# Tuning a minibinder against D-aminoacyl-tRNA deacylase

This site on D-aminoacyl-tRNA deacylase mixes strand edges, oily side chains, charged groups and a proline-rich tail. Covering it means displacing water, which pays off over nonpolar atoms but is costly wherever a polar group loses its hydrogen bonds. A 77-residue minibinder has to balance the two.

Target sequence: MFICDFRLLAILQRVLSASVTVDKEVVSSIGKGILVLAAMAPGDTEKEADSLAKKIVKLKLWDDDNGGRWKHSVQDIGGEILCVSQFTLLASTKKGNKPDFHGAMGGDEAKKLYQYFFQKVQQGYQAEKVKDGVFQAMMQVALVNDGPVTLEVTANPPPPPQPPSTNGGASS

Starting binder: DNTKPRRFVMDVAYLDEDGDIKEMEYVADMSADELSDLAARLARGSDSEGERTLARLLLFQLPFALNGPEPTLEVDN

Co-folded model of the target and the binder:
């Protein structure tokens, strides 16, 4: 459907540490910084990836030394970035059937776009401070919250989060 | 117990139109199973982009609300 949300988006989590484990082996880890859970959709382009990568590096998620809020970026604090490509946003996913991307350019295009995005984050910051997960793998991502501070970032500004009409006040 | 009603108070952050970080508080009085189900339905099917954004943030934060600040997430890509 053409009117779908064709925006590259990421969930960002401010962390004291994070790591990726595959088959009981840690494949990457960071200390203080940002965990990035990036989602690629059909129709996203390198332009969206450029925009998102720049935003992540420049986003001011830390306070200054005087308690001023939202003054320092990950660069300003010398932090690290762990990028993980993910296809679903649910914490627990049971696979009855693996998605079959055979014949669909979206699967290969999504991987290439994610790799482009990852490289742009590295280029916008420092390659040695930007770590990756493993594409097409079941990953266990362990993290220690810093805050927590969780937000969604897109290449285009999203509307503000909106509580649903059945918001929790009706629980009685 | 994920079936027991409880009060969830979750702080989420977002970028406003000017690129400034804002925070909002979401309060729900329901079980964890009910909140997870509601958020999943909204993320997949709500016509409101704002509701979908909140739903995704709630799904991500719910493990922290249930299990504390050091969860392990399972990610399939």
């Amino acid at each position: 459907m053409f009117i779908c949300d064709f925006r590259l988006l990421a969930i960002l989590q401010r962390v004291l540490s994070a790591s990726v484990t595959v088959d009981k082996e840690v494949v990457s880890s960071i200390g203080k910084g940002i965990l990035v859970l990036a989602a690629m959709a059909p129709g996203d382009t390198e332009k969206e990836a450029d925009s998102l990568a720049k935003k992540i590096v420049k986003l001011k998620l830390w306070d200054d030394d005087n308690g001023g809020r939202w003054k320092h970026s990950v660069q300003d604090i010398g932090g690290e970035i762990l990028c993980v490509s993910q296809f679903t946003l649910l914490a627990s996913t049971k696979k009855g059937n693996k998605p079959d991307f055979h014949g669909a350019m979206g699967g290969d295009e999504a991987k290439k776009l994610y790799q482009y995005f990852f490289q742009k984050v590295q280029q916008g910051y420092q390659a040695e401070k930007v770590k990756d997960g493993v594409f097409q793998a079941m990953m266990q991502v362990a993290l220690v919250n810093d805050g927590p501070v969780t937000l969604e970032v897109t290449a285009n500004p999203p509307p503000p989060p909106q509580p649903p009409s059945t918001n929790g006040g009706a629980s009685s | 117990d994920n079936t027991k009603p409880r009060r969830f108070v979750m702080d989420v952050a977002y970028l406003d139109e000017d690129g400034d970080i804002k925070e909002m508080e979401y309060v729900a009085d329901m079980s964890a199973d009910e909140l997870s189900d509601l958020a999943a339905r909204l993320a997949r099917g709500s016509d409101s982009e704002g509701e979908r954004t909140l739903a995704r943030l709630l799904l991500f934060q719910l493990p922290f609300a249930l299990n504390g600040p050091e969860p392990t997430l399972e990610v399939d890509n």

All structures and outcomes here are computed predictions, untested in the lab. Each mutant changes the binder and is compared with the running best, which is replaced only when a mutant improves on it.

## Y26F+M30F

Q: Briefly, what does Y26F+M30F do to binding?

A: It is predicted to impair it. Binder Y26 rests on target P163 and P164, and binder M30 on target G168. The mutant cannot be placed reliably, and neither mutation can be singled out.

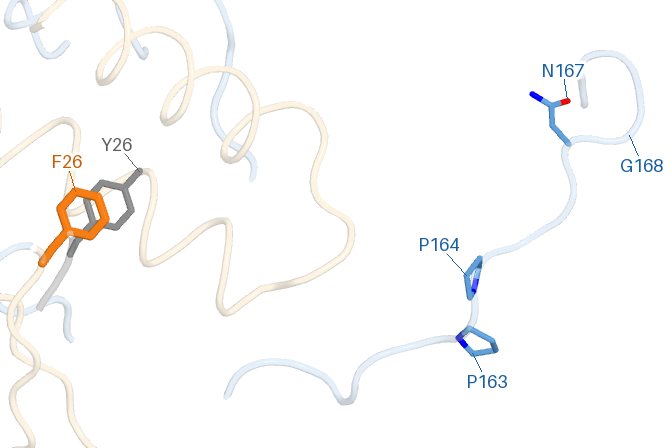
Binder Y26F, with the old side chain gray and the new one orange, near target P163, P164, N167 and G168 in blue. Here and below, any dashes link polar atoms that lie close in one sampled model; a bond that most other predictions lack is treated as absent in the text.

## L57I+N77D

Q: After L57I+N77D, does the binder attach better?

A: No, it is modelled to attach far less well, with no dependable pose. Binder L57 lies against target T150 and L151, while binder N77 hydrogen-bonds to the target backbone at S85, V134, Q136 and A137. Aspartate lacks asparagine's donor group, a plausible cost, though isoleucine may also suit the helix poorly.

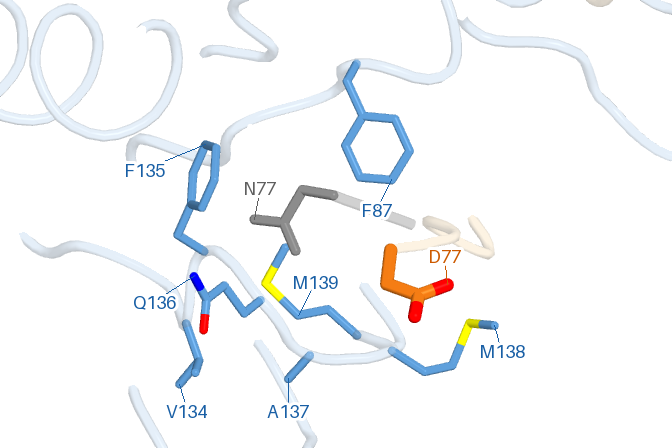
Binder N77D beside target F87 and V134 through M139.

## L73Q

Q: Does L73Q disrupt association with the target?

A: Yes, predicted association suffers, and the binder's position becomes uncertain. Binder L73 pairs its backbone with target V141 and leans on target L143. Flexible, polar glutamine may fill that spot poorly.

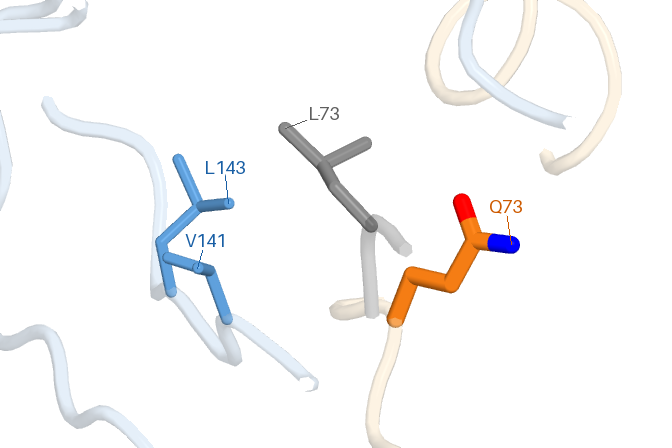
Binder L73Q, overlaid on the earlier pose, with target V141 and L143.

## L15I+T53Q

Q: What is the effect of L15I+T53Q on binding?

A: Neutral, as computed. Binder residue 15 keeps target L151 but loses L59. Binder residue 53 keeps target E152 and adds P158 and P161. The gains and losses may cancel.

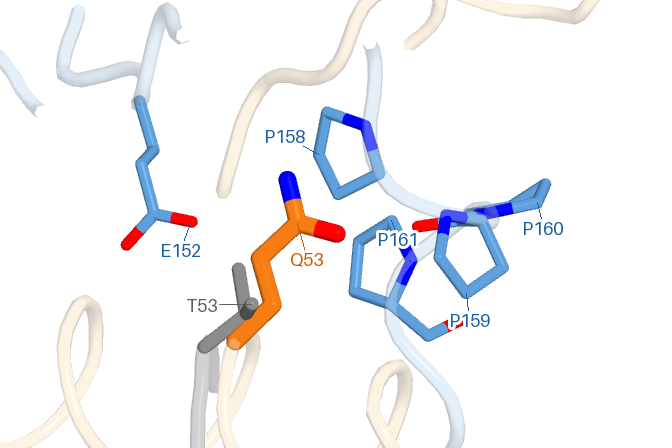
Binder T53Q with target E152 and P158 through P161.

## A13V+Y26F

Q: Good or bad for binding: A13V+Y26F?

A: Neither, the model says. Binder residue 13 trades a backbone hydrogen bond with target T150 for contact with target W70 and V149. Binder residue 26 leaves the target's prolines and only grazes its N167, perhaps offsetting a gain.

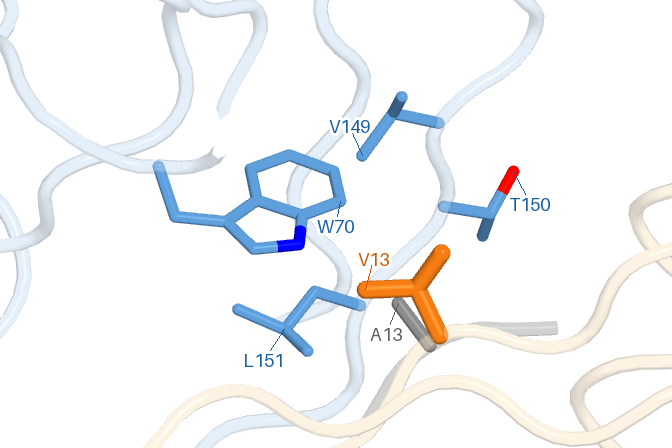
Binder A13V with target W70, V149, T150 and L151.

## E70L

Q: Does E70L weaken or strengthen association?

A: It is expected to weaken it. Binder E70 sits against target V144, seemingly a good neighbor for leucine, yet the mutant finds no convincing placement. The contacts do not explain why.

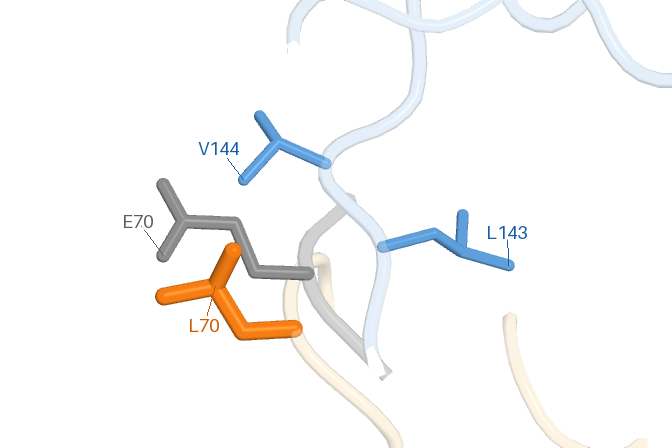
Binder E70L next to target L143 and V144.

## A13L+T53S

Q: In short, what does A13L+T53S do to binding?

A: It improves predicted binding and becomes the running best. In place of alanine's backbone bond to target T150, binder L13 reaches target W70, V149 and L151, a nonpolar patch suited to leucine. Binder S53 hydrogen-bonds to target E152, which threonine merely touches, and binder I21 gains target L151. Either mutation, or both, could be responsible.

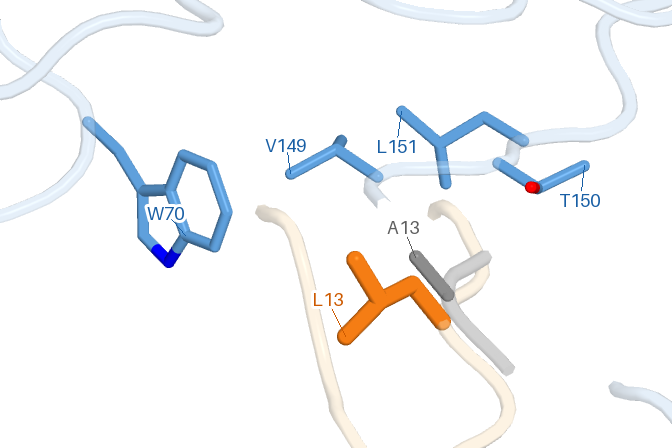
Binder A13L with target W70, V149, T150 and L151.

## L42I+R52Y

Q: With L42I+R52Y, does the binder attach better than before?

A: No, predicted attachment is much poorer, and no clear pose emerges. Binder L42 touches target P164, whereas binder R52 has no steady partner. Those contacts hardly account for so large a loss.

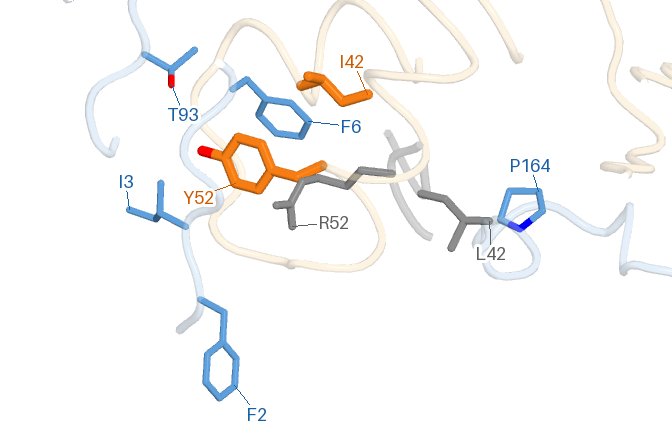
Binder R52Y and L42I with target F2, I3, F6, T93 and P164.

## E25Y+R56H

Q: Does E25Y+R56H disrupt association?

A: Yes, severely in the model, leaving the pose unresolved. Binder E25 only brushes target S172, but binder R56 lies along target L9 and L89 and forms a salt bridge with target E152. Shorter, mostly neutral histidine probably cannot keep that bridge, though E25Y may contribute.

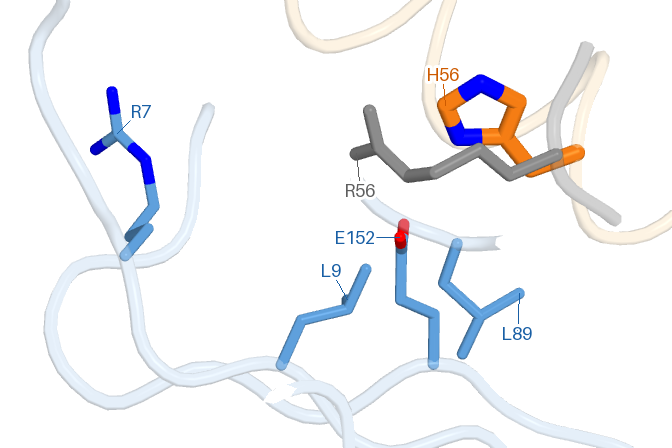
Binder R56H with target R7, L9, L89 and E152.

## F60Q+F64Q

Q: What is the effect of F60Q+F64Q on binding?

A: Strongly negative, by prediction, with no trustworthy pose. Binder F60 covers target I11, Q13, L37 and T150, and binder F64 covers target L143 and N145. Replacing both rings with amides likely sacrifices much nonpolar burial.

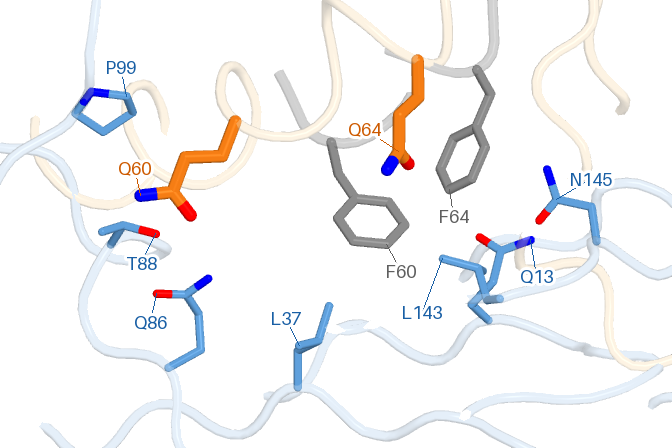
Binder F60Q and F64Q, overlaid on the earlier pose, near target Q13, L37, L143 and N145.

## E49Q+V75M

Q: Is E49Q+V75M good or bad for binding?

A: Neither, as modelled. Binder residue 49 sheds both a repulsion from target D5 and a salt bridge to target R7, while binder R52 now pairs with that D5. Binder residue 75 keeps its backbone bond to target M139 and shifts its packing toward target L37 and F87. These look like even trades.

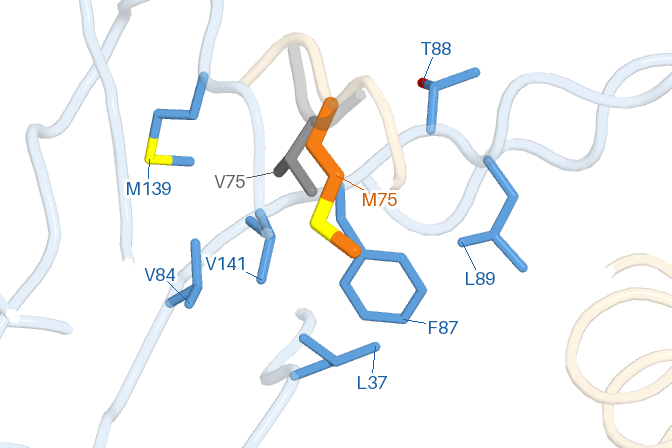
Binder V75M among target L37, V84, F87, M139 and V141.

## I21W

Q: Does I21W strengthen association or weaken it?

A: It greatly weakens computed association. Binder I21 nestles against target W70 and L151, whereas tryptophan meets target S51, L52, K55 and V153 in a shifted pose. Binder L13 gains a backbone bond to target E152 but loses target W70 and V149. The ring seems too bulky for the original patch.

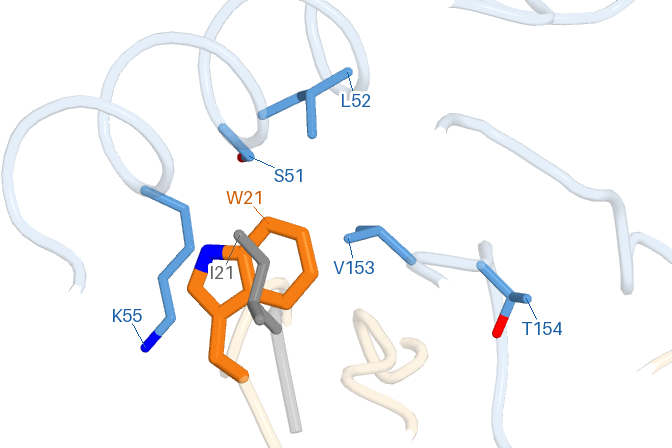
Binder I21W, with the old binder overlaid on the new pose, near target S51, L52, K55 and V153.

## D29E

Q: Briefly, how does D29E affect binding?

A: Hardly at all, the model predicts. Binder D29 has no regular partner, and glutamate only skims target G168 and G169. Elsewhere, binder R52 gains a salt bridge to target D5, while binder D37 loses a hydrogen bond to target N97.

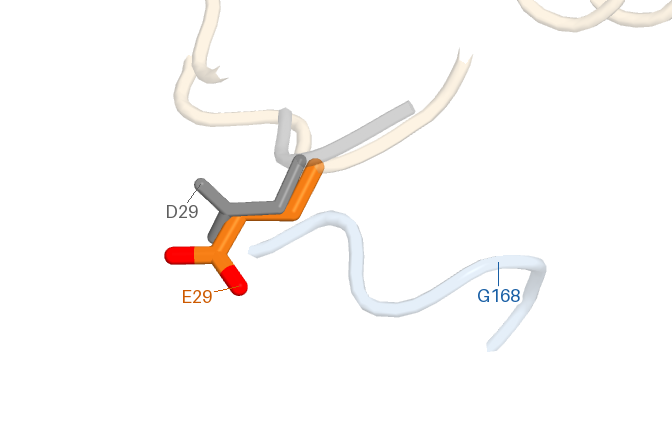
Binder D29E near target G168.

## Y14D+L59F

Q: Does the binder attach better after Y14D+L59F?

A: No, it is predicted to attach far less well, with no settled placement. Binder Y14 rests on target P160 and P161, and binder L59 on target P99. Aromatic rings suit proline, so aspartate may be a poor substitute, but phenylalanine could also crowd its neighbors.

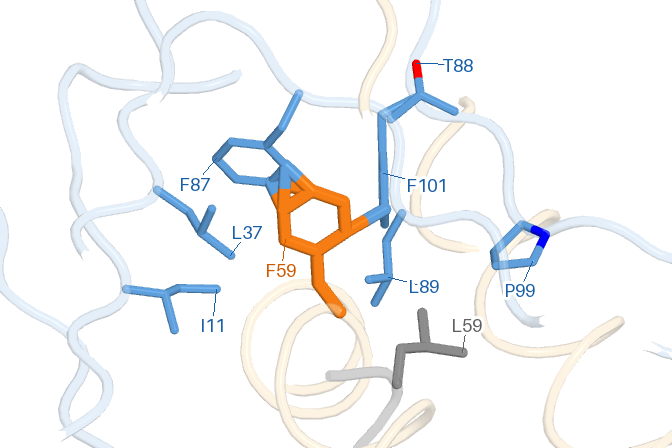
Binder L59F near target F87, L89, P99 and F101.

## E51L+R56L

Q: Does E51L+R56L disrupt association?

A: Yes, modelled association drops sharply, and the pose is uncertain. Binder E51 touches target Q162 and P164, and binder R56 pairs with target E152. Leucine cannot form that salt bridge, echoing R56H, although E51L may share the blame.

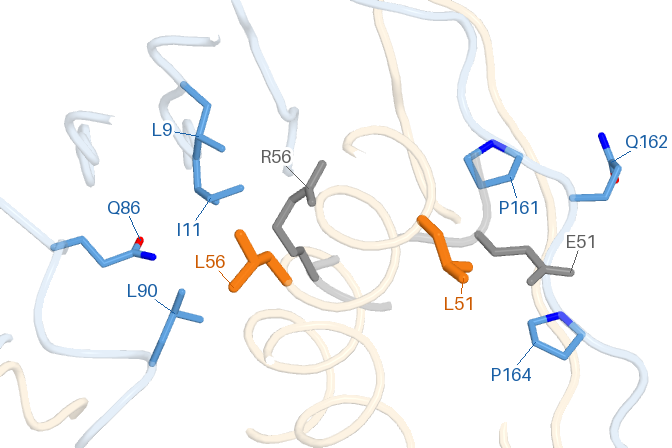
Binder R56L and E51L with target L9, L90, Q162 and P164.

## F64A+L73H

Q: How does F64A+L73H affect binding?

A: Positively, as predicted, making this the running best. Binder residue 64 gives up target L143 and now scarcely reaches target N145. Binder H73 retains leucine's contacts with target V141 and L143 and adds a hydrogen bond to target Q13. Its ring may combine packing and polarity better than glutamine does, but its share cannot be separated from that of F64A.

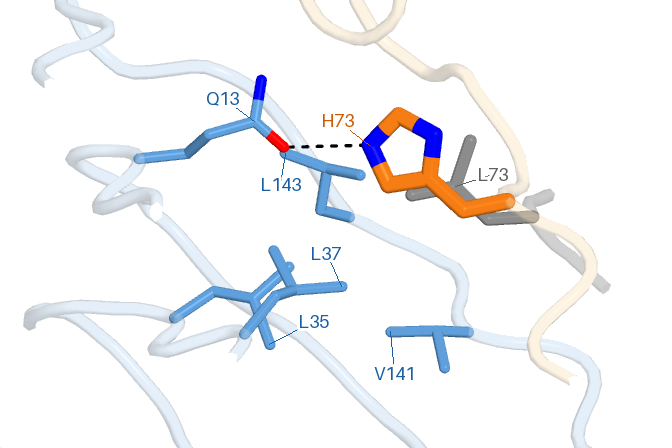
Binder L73H with target Q13, L35, L37, V141 and L143.

## P71A

Q: Good or bad for binding: P71A?

A: Good, in the model, and it joins the running best. Alanine keeps proline's backbone bond and packing with target L143. Binder A64 and P69 gain packing on target P148 and N145, while binder R44, E70 and T72 lose contacts. Removing proline may let the strand settle, though the contacts give no clear reason.

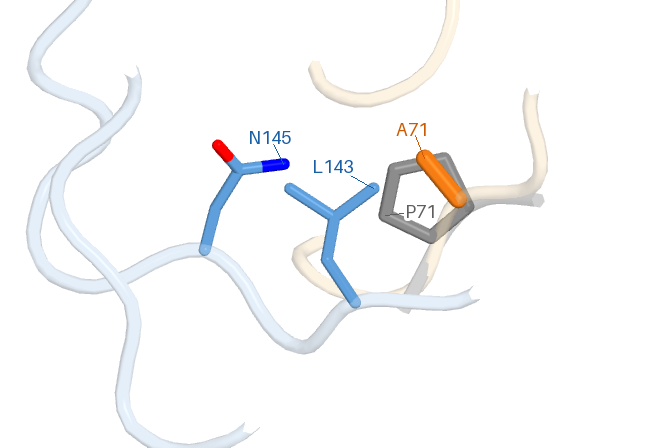
Binder P71A beside target L143 and N145.

## I21E+E51L

Q: Does I21E+E51L weaken or strengthen association?

A: It is predicted to weaken it greatly, leaving no reliable pose. Binder I21 touches target W70 and L151, where burying a charge would probably be costly. Binder E51 touches target P164, and since both mutants carrying E51L fare badly, that mutation remains suspect too.

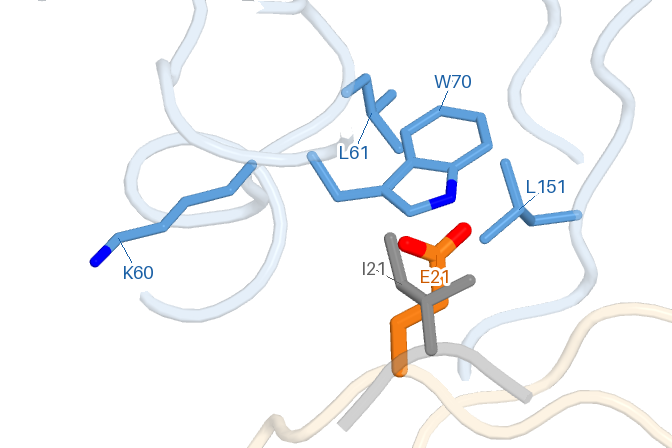
Binder I21E with target K60, L61, W70 and L151.

## The final design: A13L+T53S+F64A+P71A+L73H

The best design overall carries these five mutations and is predicted to bind far better than the start.

Final binder: DNTKPRRFVMDVLYLDEDGDIKEMEYVADMSADELSDLAARLARGSDSEGERSLARLLLFQLPAALNGPEATHEVDN

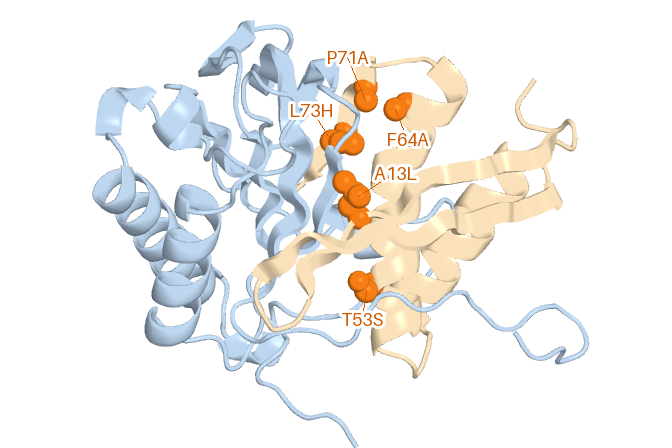
The final complex, with the target pale blue, the binder pale orange and the side chains that differ from the start as orange spheres.

## What this target wants

The predictions favor medium-sized aliphatic side chains at binder positions 13 and 21, against target W70 and L151. Along the binder's second helix, they favor a small hydrogen-bonding residue at 53 and arginine at 56, both facing target E152, with leucine at 57 and an aromatic ring at 60 over the target's strands. Binder Y14, M24 and L54 line the proline-rich tail. Much of this rests on paired mutations or on contacts alone.

The binder's last strand pairs its backbone with target M139, V141 and L143. Here the models prefer alanine to proline at binder position 71 and favor histidine at 73 together with alanine at 64. They accept valine or methionine at 75 and retain asparagine at 77 for its bonds to the target backbone.

The clearest predicted liabilities in the binder are tryptophan at 21, leucine at 70 and glutamine at 73. Paired mutants also caution against negative charge at 14, 21 or 77, leucine at 51, and giving up R56 or F60.